Nanobody recognition of a TLDc domain

The target is a TLDc domain-containing protein from Eumetazoa, possibly a single domain of it: MVGVTWRLAFSTTRHGSSLKALYRKLSGTDSPALIVIKDAIFGAFLSHPLRLSEAFYGTGETFLFMLHPRYKCFRWTGENSFFIKGDLDCFAVGGGSGHFGLWVDENLFLGRSSPCYTFNNCCLSETDDFRIMELEVWTFSN

The starting binder is a nanobody of 113 residues: QVQLQESGGGLVQAGGSLRLSCAASGNSFSTFVMGWYRQAPGKEREFVAAILRSGITSYADSVKGRFTISRDNAKNTVYLQMNSLKPEDTAVYYCASLFEGYWGQGTQVTVSS

This is the structural model for those sequences.
């Protein structure tokens, strides 16, 4: 990570609220990505770009985080390998037993967060279901 | 390893202002998200403000409009300008490098009526 440059690859403010547009914006990259959800900052660091996939992918470098009300970082537990999943109508980070650490709909407008086995996280938001004020995705370049 | 050093705390009357500084050592990843948290006696450490390397900011509702977080990436330093201070702002203020979980030692801010 030393010497890398962060780039804003996508934001709902600049690029609209479409998961398909987000997938398109990240296509052709192979860098890790950081997803930041506002106005209470929380999100996920992804080991690989968010993309459509038939199964969960990525590595244990993936983690969930929250800044409010307190700082917490939820790293891989080793219980499963359900890191990143991209579907046409949603994406998810962290899973197991029908629960997702972070889930976001195709309009990047509705989200859900629950404890999951992958990260042993708490709910990242004040409520299990939340509305997204803004979503940003950052990528690395060398 | 990231090292964080806060400065600028002190005693100030209500309605006054203070500017906190946090000098950080570290790379662009470890300092990508920097923040200020505070802890009053007998309470848990709570979020005050955060700033991304890009300059994008977020604030706790209790400080919006009164506090401004900023950063100087060339100096690797983060600032918290605190205006219109209230007695309830009294706390130890901590600078944090959030993705790696490093914290400074804290600087005391005391706001008297």

The site combines target strand residues, largely hydrophobic (W6, L34, V36, F45, F63, F65, W138 and F140, with the charged K38), and loop residues including V4, T5, D39, I41, L67, Y71 and R75. The binder meets it with all three CDR loops and part of its framework. Numbering runs sequentially along each chain, following no antibody scheme. Every structure and every verdict on binding here comes from computation, not experiment. Each trial edits the binder and is compared with the working design, the best so far.

Trial 1, I56Y+S58K in CDR2, ranks lower than the starting design. Originally I56 rests against target K38, while S58 touches target I41 and hydrogen-bonds to the backbone of target D39. The edited binder cannot be placed reliably, so contacts offer no explanation. The starting design stays.

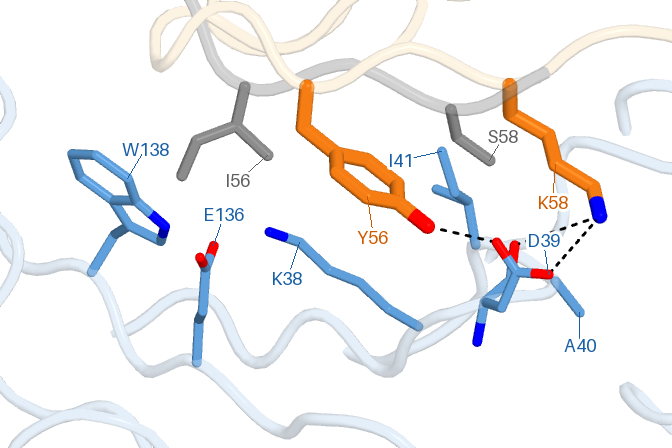
I56Y+S58K near target K38, D39 and I41, with old side chains gray, new ones orange and target residues blue. Only one of the repeated predictions is pictured each time, with dashes for its possible hydrogen bonds; the discussion ignores those that don't recur across predictions.

In trial 2, L52V+I56T leaves predicted affinity about the same. The shorter V52 only grazes target I41, which leucine packs against, and T56 keeps the contact with target K38. This edge of CDR2 seems to tolerate some trimming, but the edits are not kept.

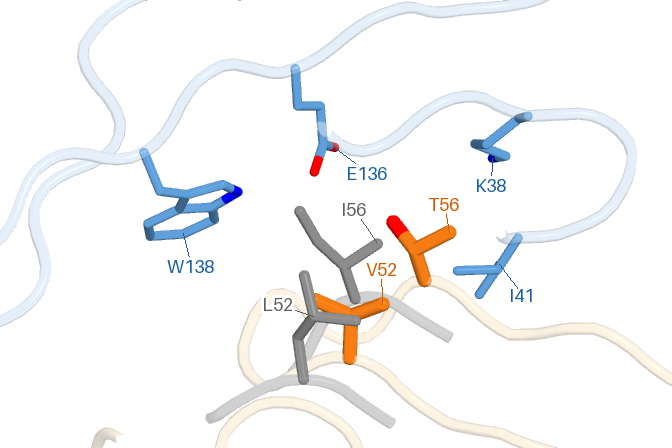
L52V+I56T near target K38 and I41.

Trial 3, S28A+R53Y, is predicted to improve binding. In CDR1, S28 hydrogen-bonds to the backbone of target V4; A28 instead lies against target T5 and bonds through its own backbone to target W6. In CDR2, Y53 packs against that same tryptophan, which arginine hardly reaches. A methyl group and an aromatic ring plausibly suit this nonpolar surface, though their shares cannot be separated. Both enter the working design.

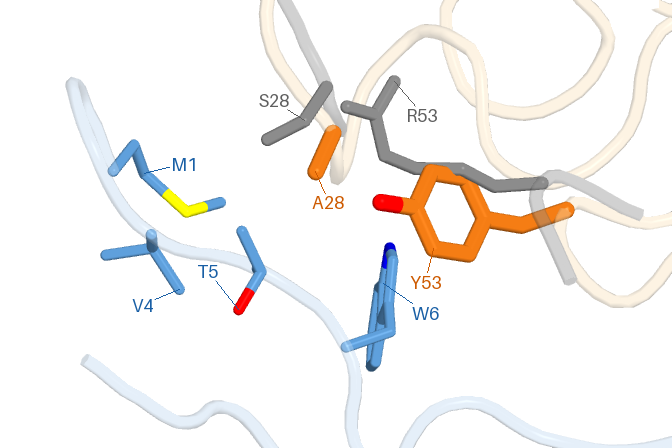
S28A+R53Y near target V4, T5 and W6.

With V33L+S58K in trial 4, predicted affinity is higher. The longer L33 in CDR1 extends valine's contact with target L67 to target Y71. K58 keeps the hydrogen bond that serine now makes to target H68, and lies along target L67 and H68 instead of I41. Added reach may help at either position, and both edits are kept. Evidently K58, also present in trial 1, is not harmful in every setting.

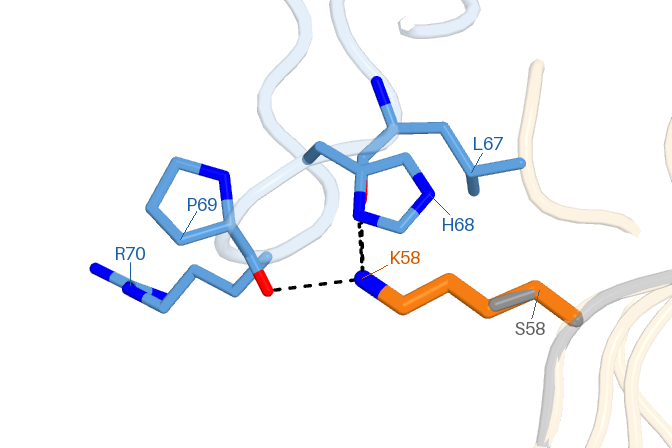
S58K near target L67 and H68, with the old binder laid onto the new pose.

The predicted effect of F32L, in trial 5, is negative. F32 in CDR1 spans target W6, L34, V36 and W138, whereas leucine reaches only W6 and L34. Both side chains are hydrophobic, so the breadth of the ring probably matters. F32 stays.

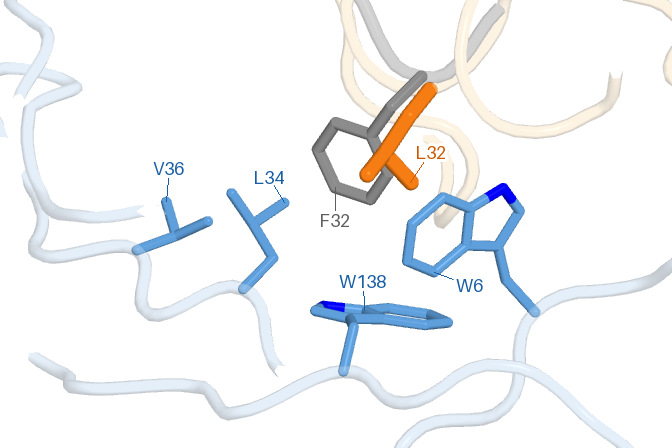
F32L among target W6, L34, V36 and W138.

Trial 6, F29W+F99L, ranks far lower. F29 in CDR1 sits among target W6, F45, F63 and F140, and tryptophan retains only W6. F99 in CDR3 covers target L34, F63 and F65, with a backbone hydrogen bond to target R75; leucine meets just target W6 and L34. The binder shifts position, suggesting that one or both phenylalanines help seat it. Neither edit is kept.

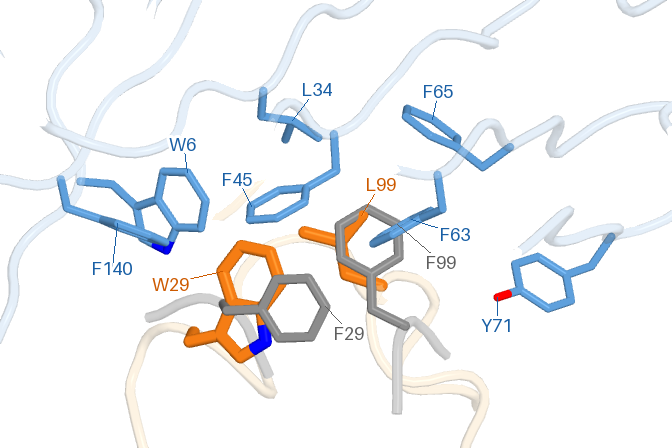
F29W+F99L near target W6, L34, F45, F63 and F65.

In trial 7, Y53L+I56V is predicted to impair binding. Y53 by now touches both target W6 and W138, and leucine loses W138. V56 falls almost out of reach of target K38 and I41, where isoleucine packs. Either loss of surface could be responsible, and the working design is unchanged.

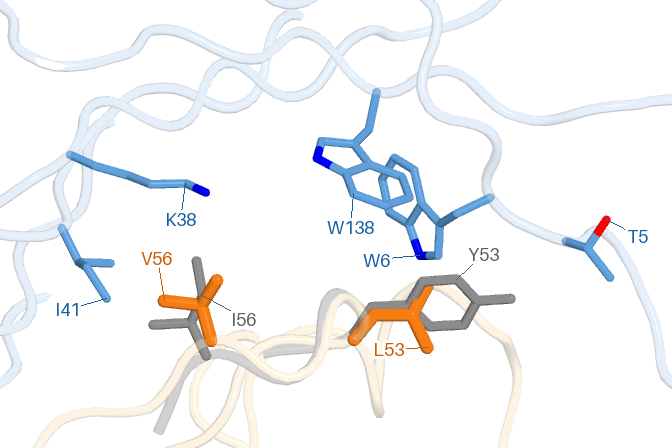
Y53L+I56V near target W6, K38, I41 and W138.

Trial 8, T31I in CDR1, ranks higher. Neither threonine nor isoleucine makes lasting contact with the target, and the only change noted is that binder N27 leaves target M1. The contacts do not explain the gain. I31 is carried forward.

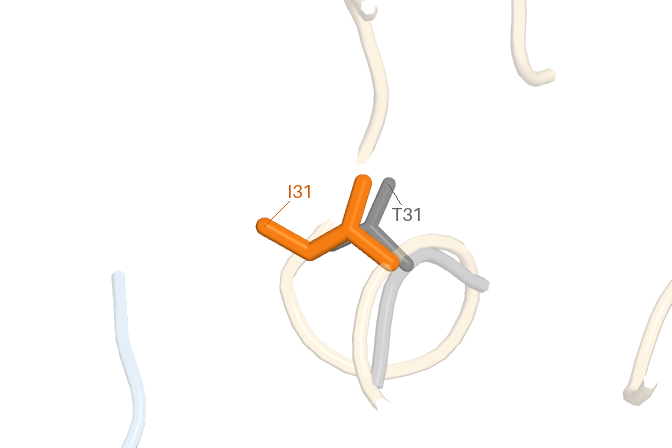
T31I, with no target residue close enough to be drawn.

For I56Y+E100S, in trial 9, the predicted effect is positive. Y56 preserves the packing on target K38 and I41 and adds a hydrogen bond to target D39. Binder K58 gives up its bond to target H68 for a salt bridge and a hydrogen bond with target D39. Position 100 in CDR3 has no steady contact before or after. The polar network is a plausible cause, although removing the glutamate may also contribute. Both edits are kept, so the pair that ranks lower in trial 1 now belongs to the working design, in altered surroundings.

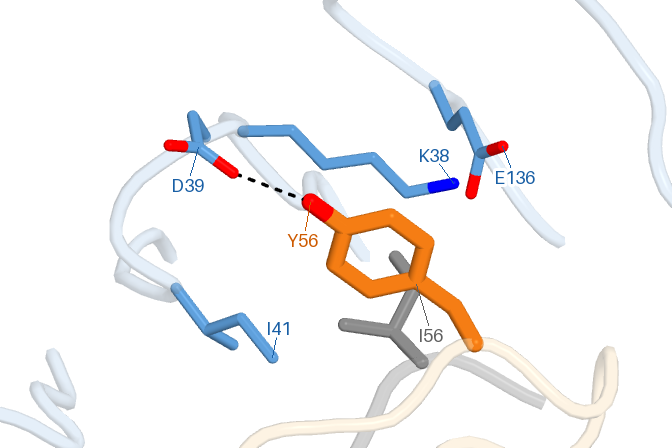
I56Y near target K38, D39 and I41.

Predicted affinity is much lower with A28K+F32V in trial 10. A28 nestles against target V4, T5, W6 and F140; lysine keeps only the backbone bond to W6. V32 loses phenylalanine's contact with target V36. A long charged chain seems ill suited to the first spot and valine too small for the second, but either could dominate. Both are discarded.

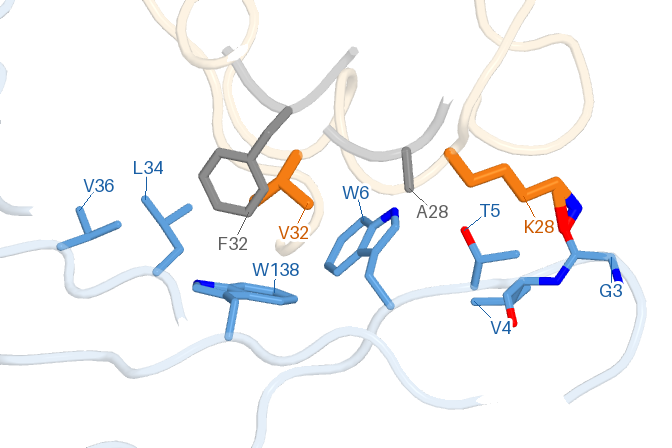
A28K+F32V near target V4, T5, W6, L34, V36 and W138.

Trial 11, A28W+S54Y, is predicted to impair binding greatly. W28 still touches target V4, W6 and F140, but loses target T5 and the backbone bond to W6. In CDR2, Y54 retains serine's contact with target W138 and adds a hydrogen bond to target E136, while binder F32 loses target V36 and binder Y53 loses target W138. The added bulk may disturb neighboring packing. The working design stands.

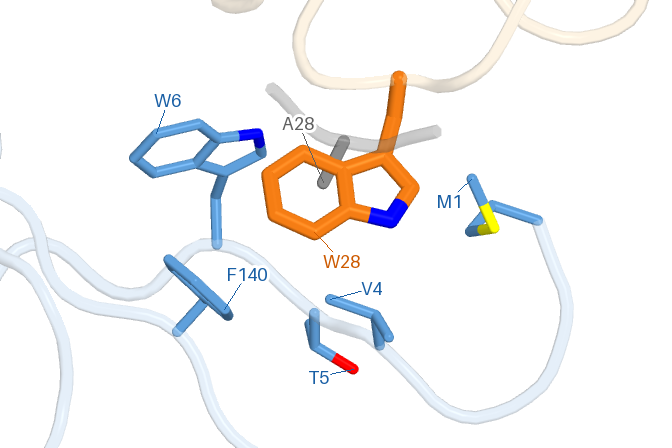
A28W near target V4, T5, W6 and F140.

In trial 12, N27F+Y56D ranks about level. F27 in CDR1 packs against target M1, which asparagine only brushes. D56 trades tyrosine's packing and hydrogen bond for a salt bridge with target K38, but sits near the like charge of target E136, and binder K58 loses its bonds to target D39. Gains and losses may cancel, and the edits are set aside.

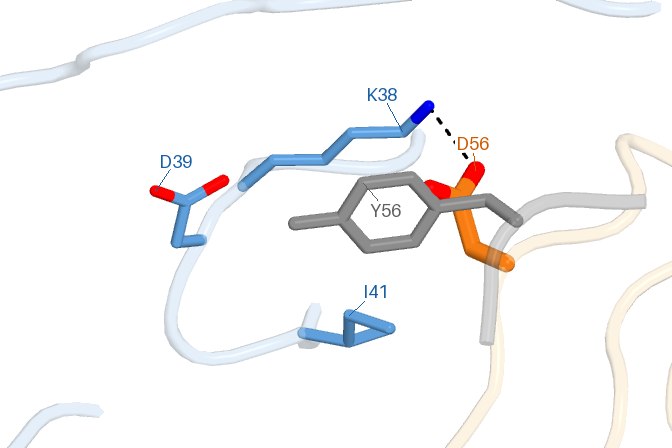
Y56D near target K38, D39 and I41.

Trial 13, F29Y+L98F, gives lower predicted affinity. Y29 stays against target F45 and F63 and adds a hydrogen bond to target R75. In CDR3, F98 keeps leucine's packing and backbone bond with target Y71 and also reaches target L67, though binder L33 loses target Y71. The mostly added contacts do not account for the decline; burying a hydroxyl or crowding L33 are possible costs. Neither edit is retained.

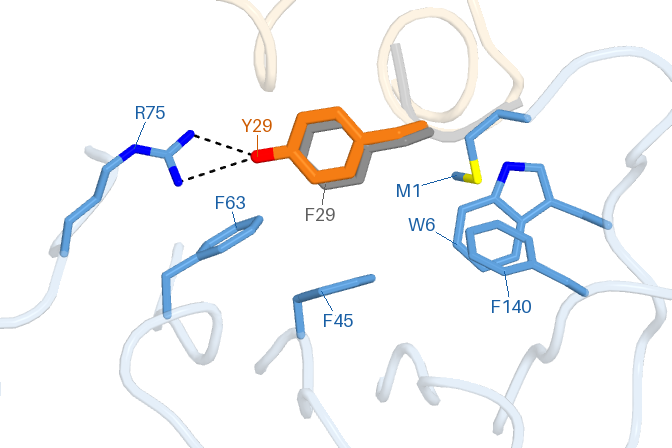
F29Y near target F45, F63 and R75.

In trial 14, F99L alone has a strongly negative predicted effect. Leucine holds on to target L34 and F65 but loses target F63 and the backbone bond to target R75. This edit could therefore explain much of trial 6, and it suggests that the hydrophobic patch needs the full ring. F99 stays.

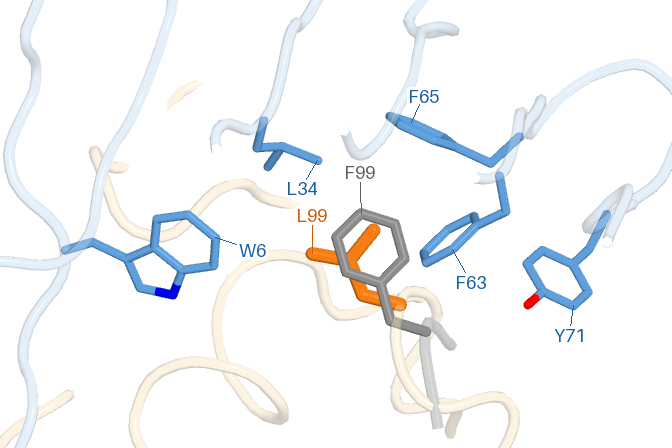
F99L near target L34, F63 and F65.

Trial 15, F29G+F99Q, ranks far lower. Glycine has no side chain to offer target F45 and F63, and the polar glutamine abandons target L34, F63, F65 and R75. They merely skim target V4 and W6, respectively, and the binder moves, consistent with the loss of its aromatic anchors. The edits are dropped.

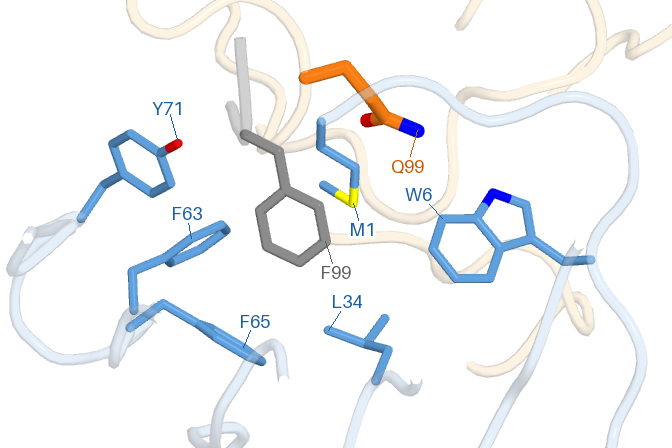
F99Q near target W6, L34, F63 and F65.

The best design overall comes from trial 9 and carries S28A+T31I+V33L+R53Y+I56Y+S58K+E100S. It ranks far higher than the start, with a confidently predicted interface.

Its sequence is: QVQLQESGGGLVQAGGSLRLSCAASGNAFSIFLMGWYRQAPGKEREFVAAILYSGYTKYADSVKGRFTISRDNAKNTVYLQMNSLKPEDTAVYYCASLFSGYWGQGTQVTVSS

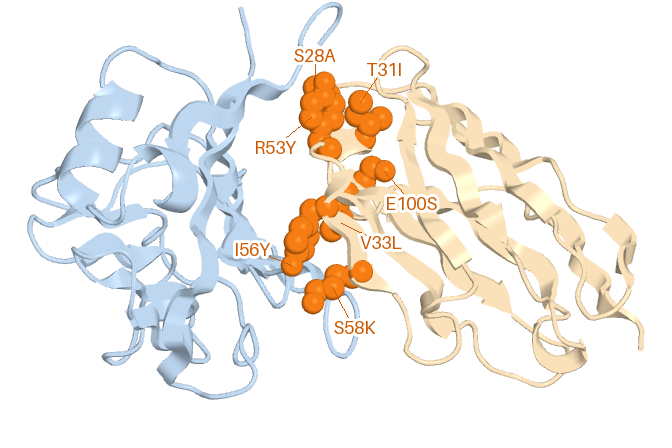
The whole final complex, with the target pale blue, the binder pale orange and side chains that differ from the start as orange spheres.

The predictions favor a binder that lays aromatic rings across this target's hydrophobic strands. The clearest cases are binder F99, on target L34, F63 and F65, and binder F32, on target W6, L34, V36 and W138; leucine is a poorer substitute for each. With evidence only from paired edits, they also favor binder F29 against target F45 and F63, binder Y53 against target W6 and W138, and a small residue at binder position 28 with its backbone bonded to target W6. At the rim, binder L33 and L98 cover target Y71, while binder Y56 and K58 engage target D39, although position 56 appears to accept other chemistry. Binder I31 is favored for no visible reason. The changes to avoid, on these predictions, are shrinking the central rings, making them polar, enlarging F29, and putting bulk or charge at position 28.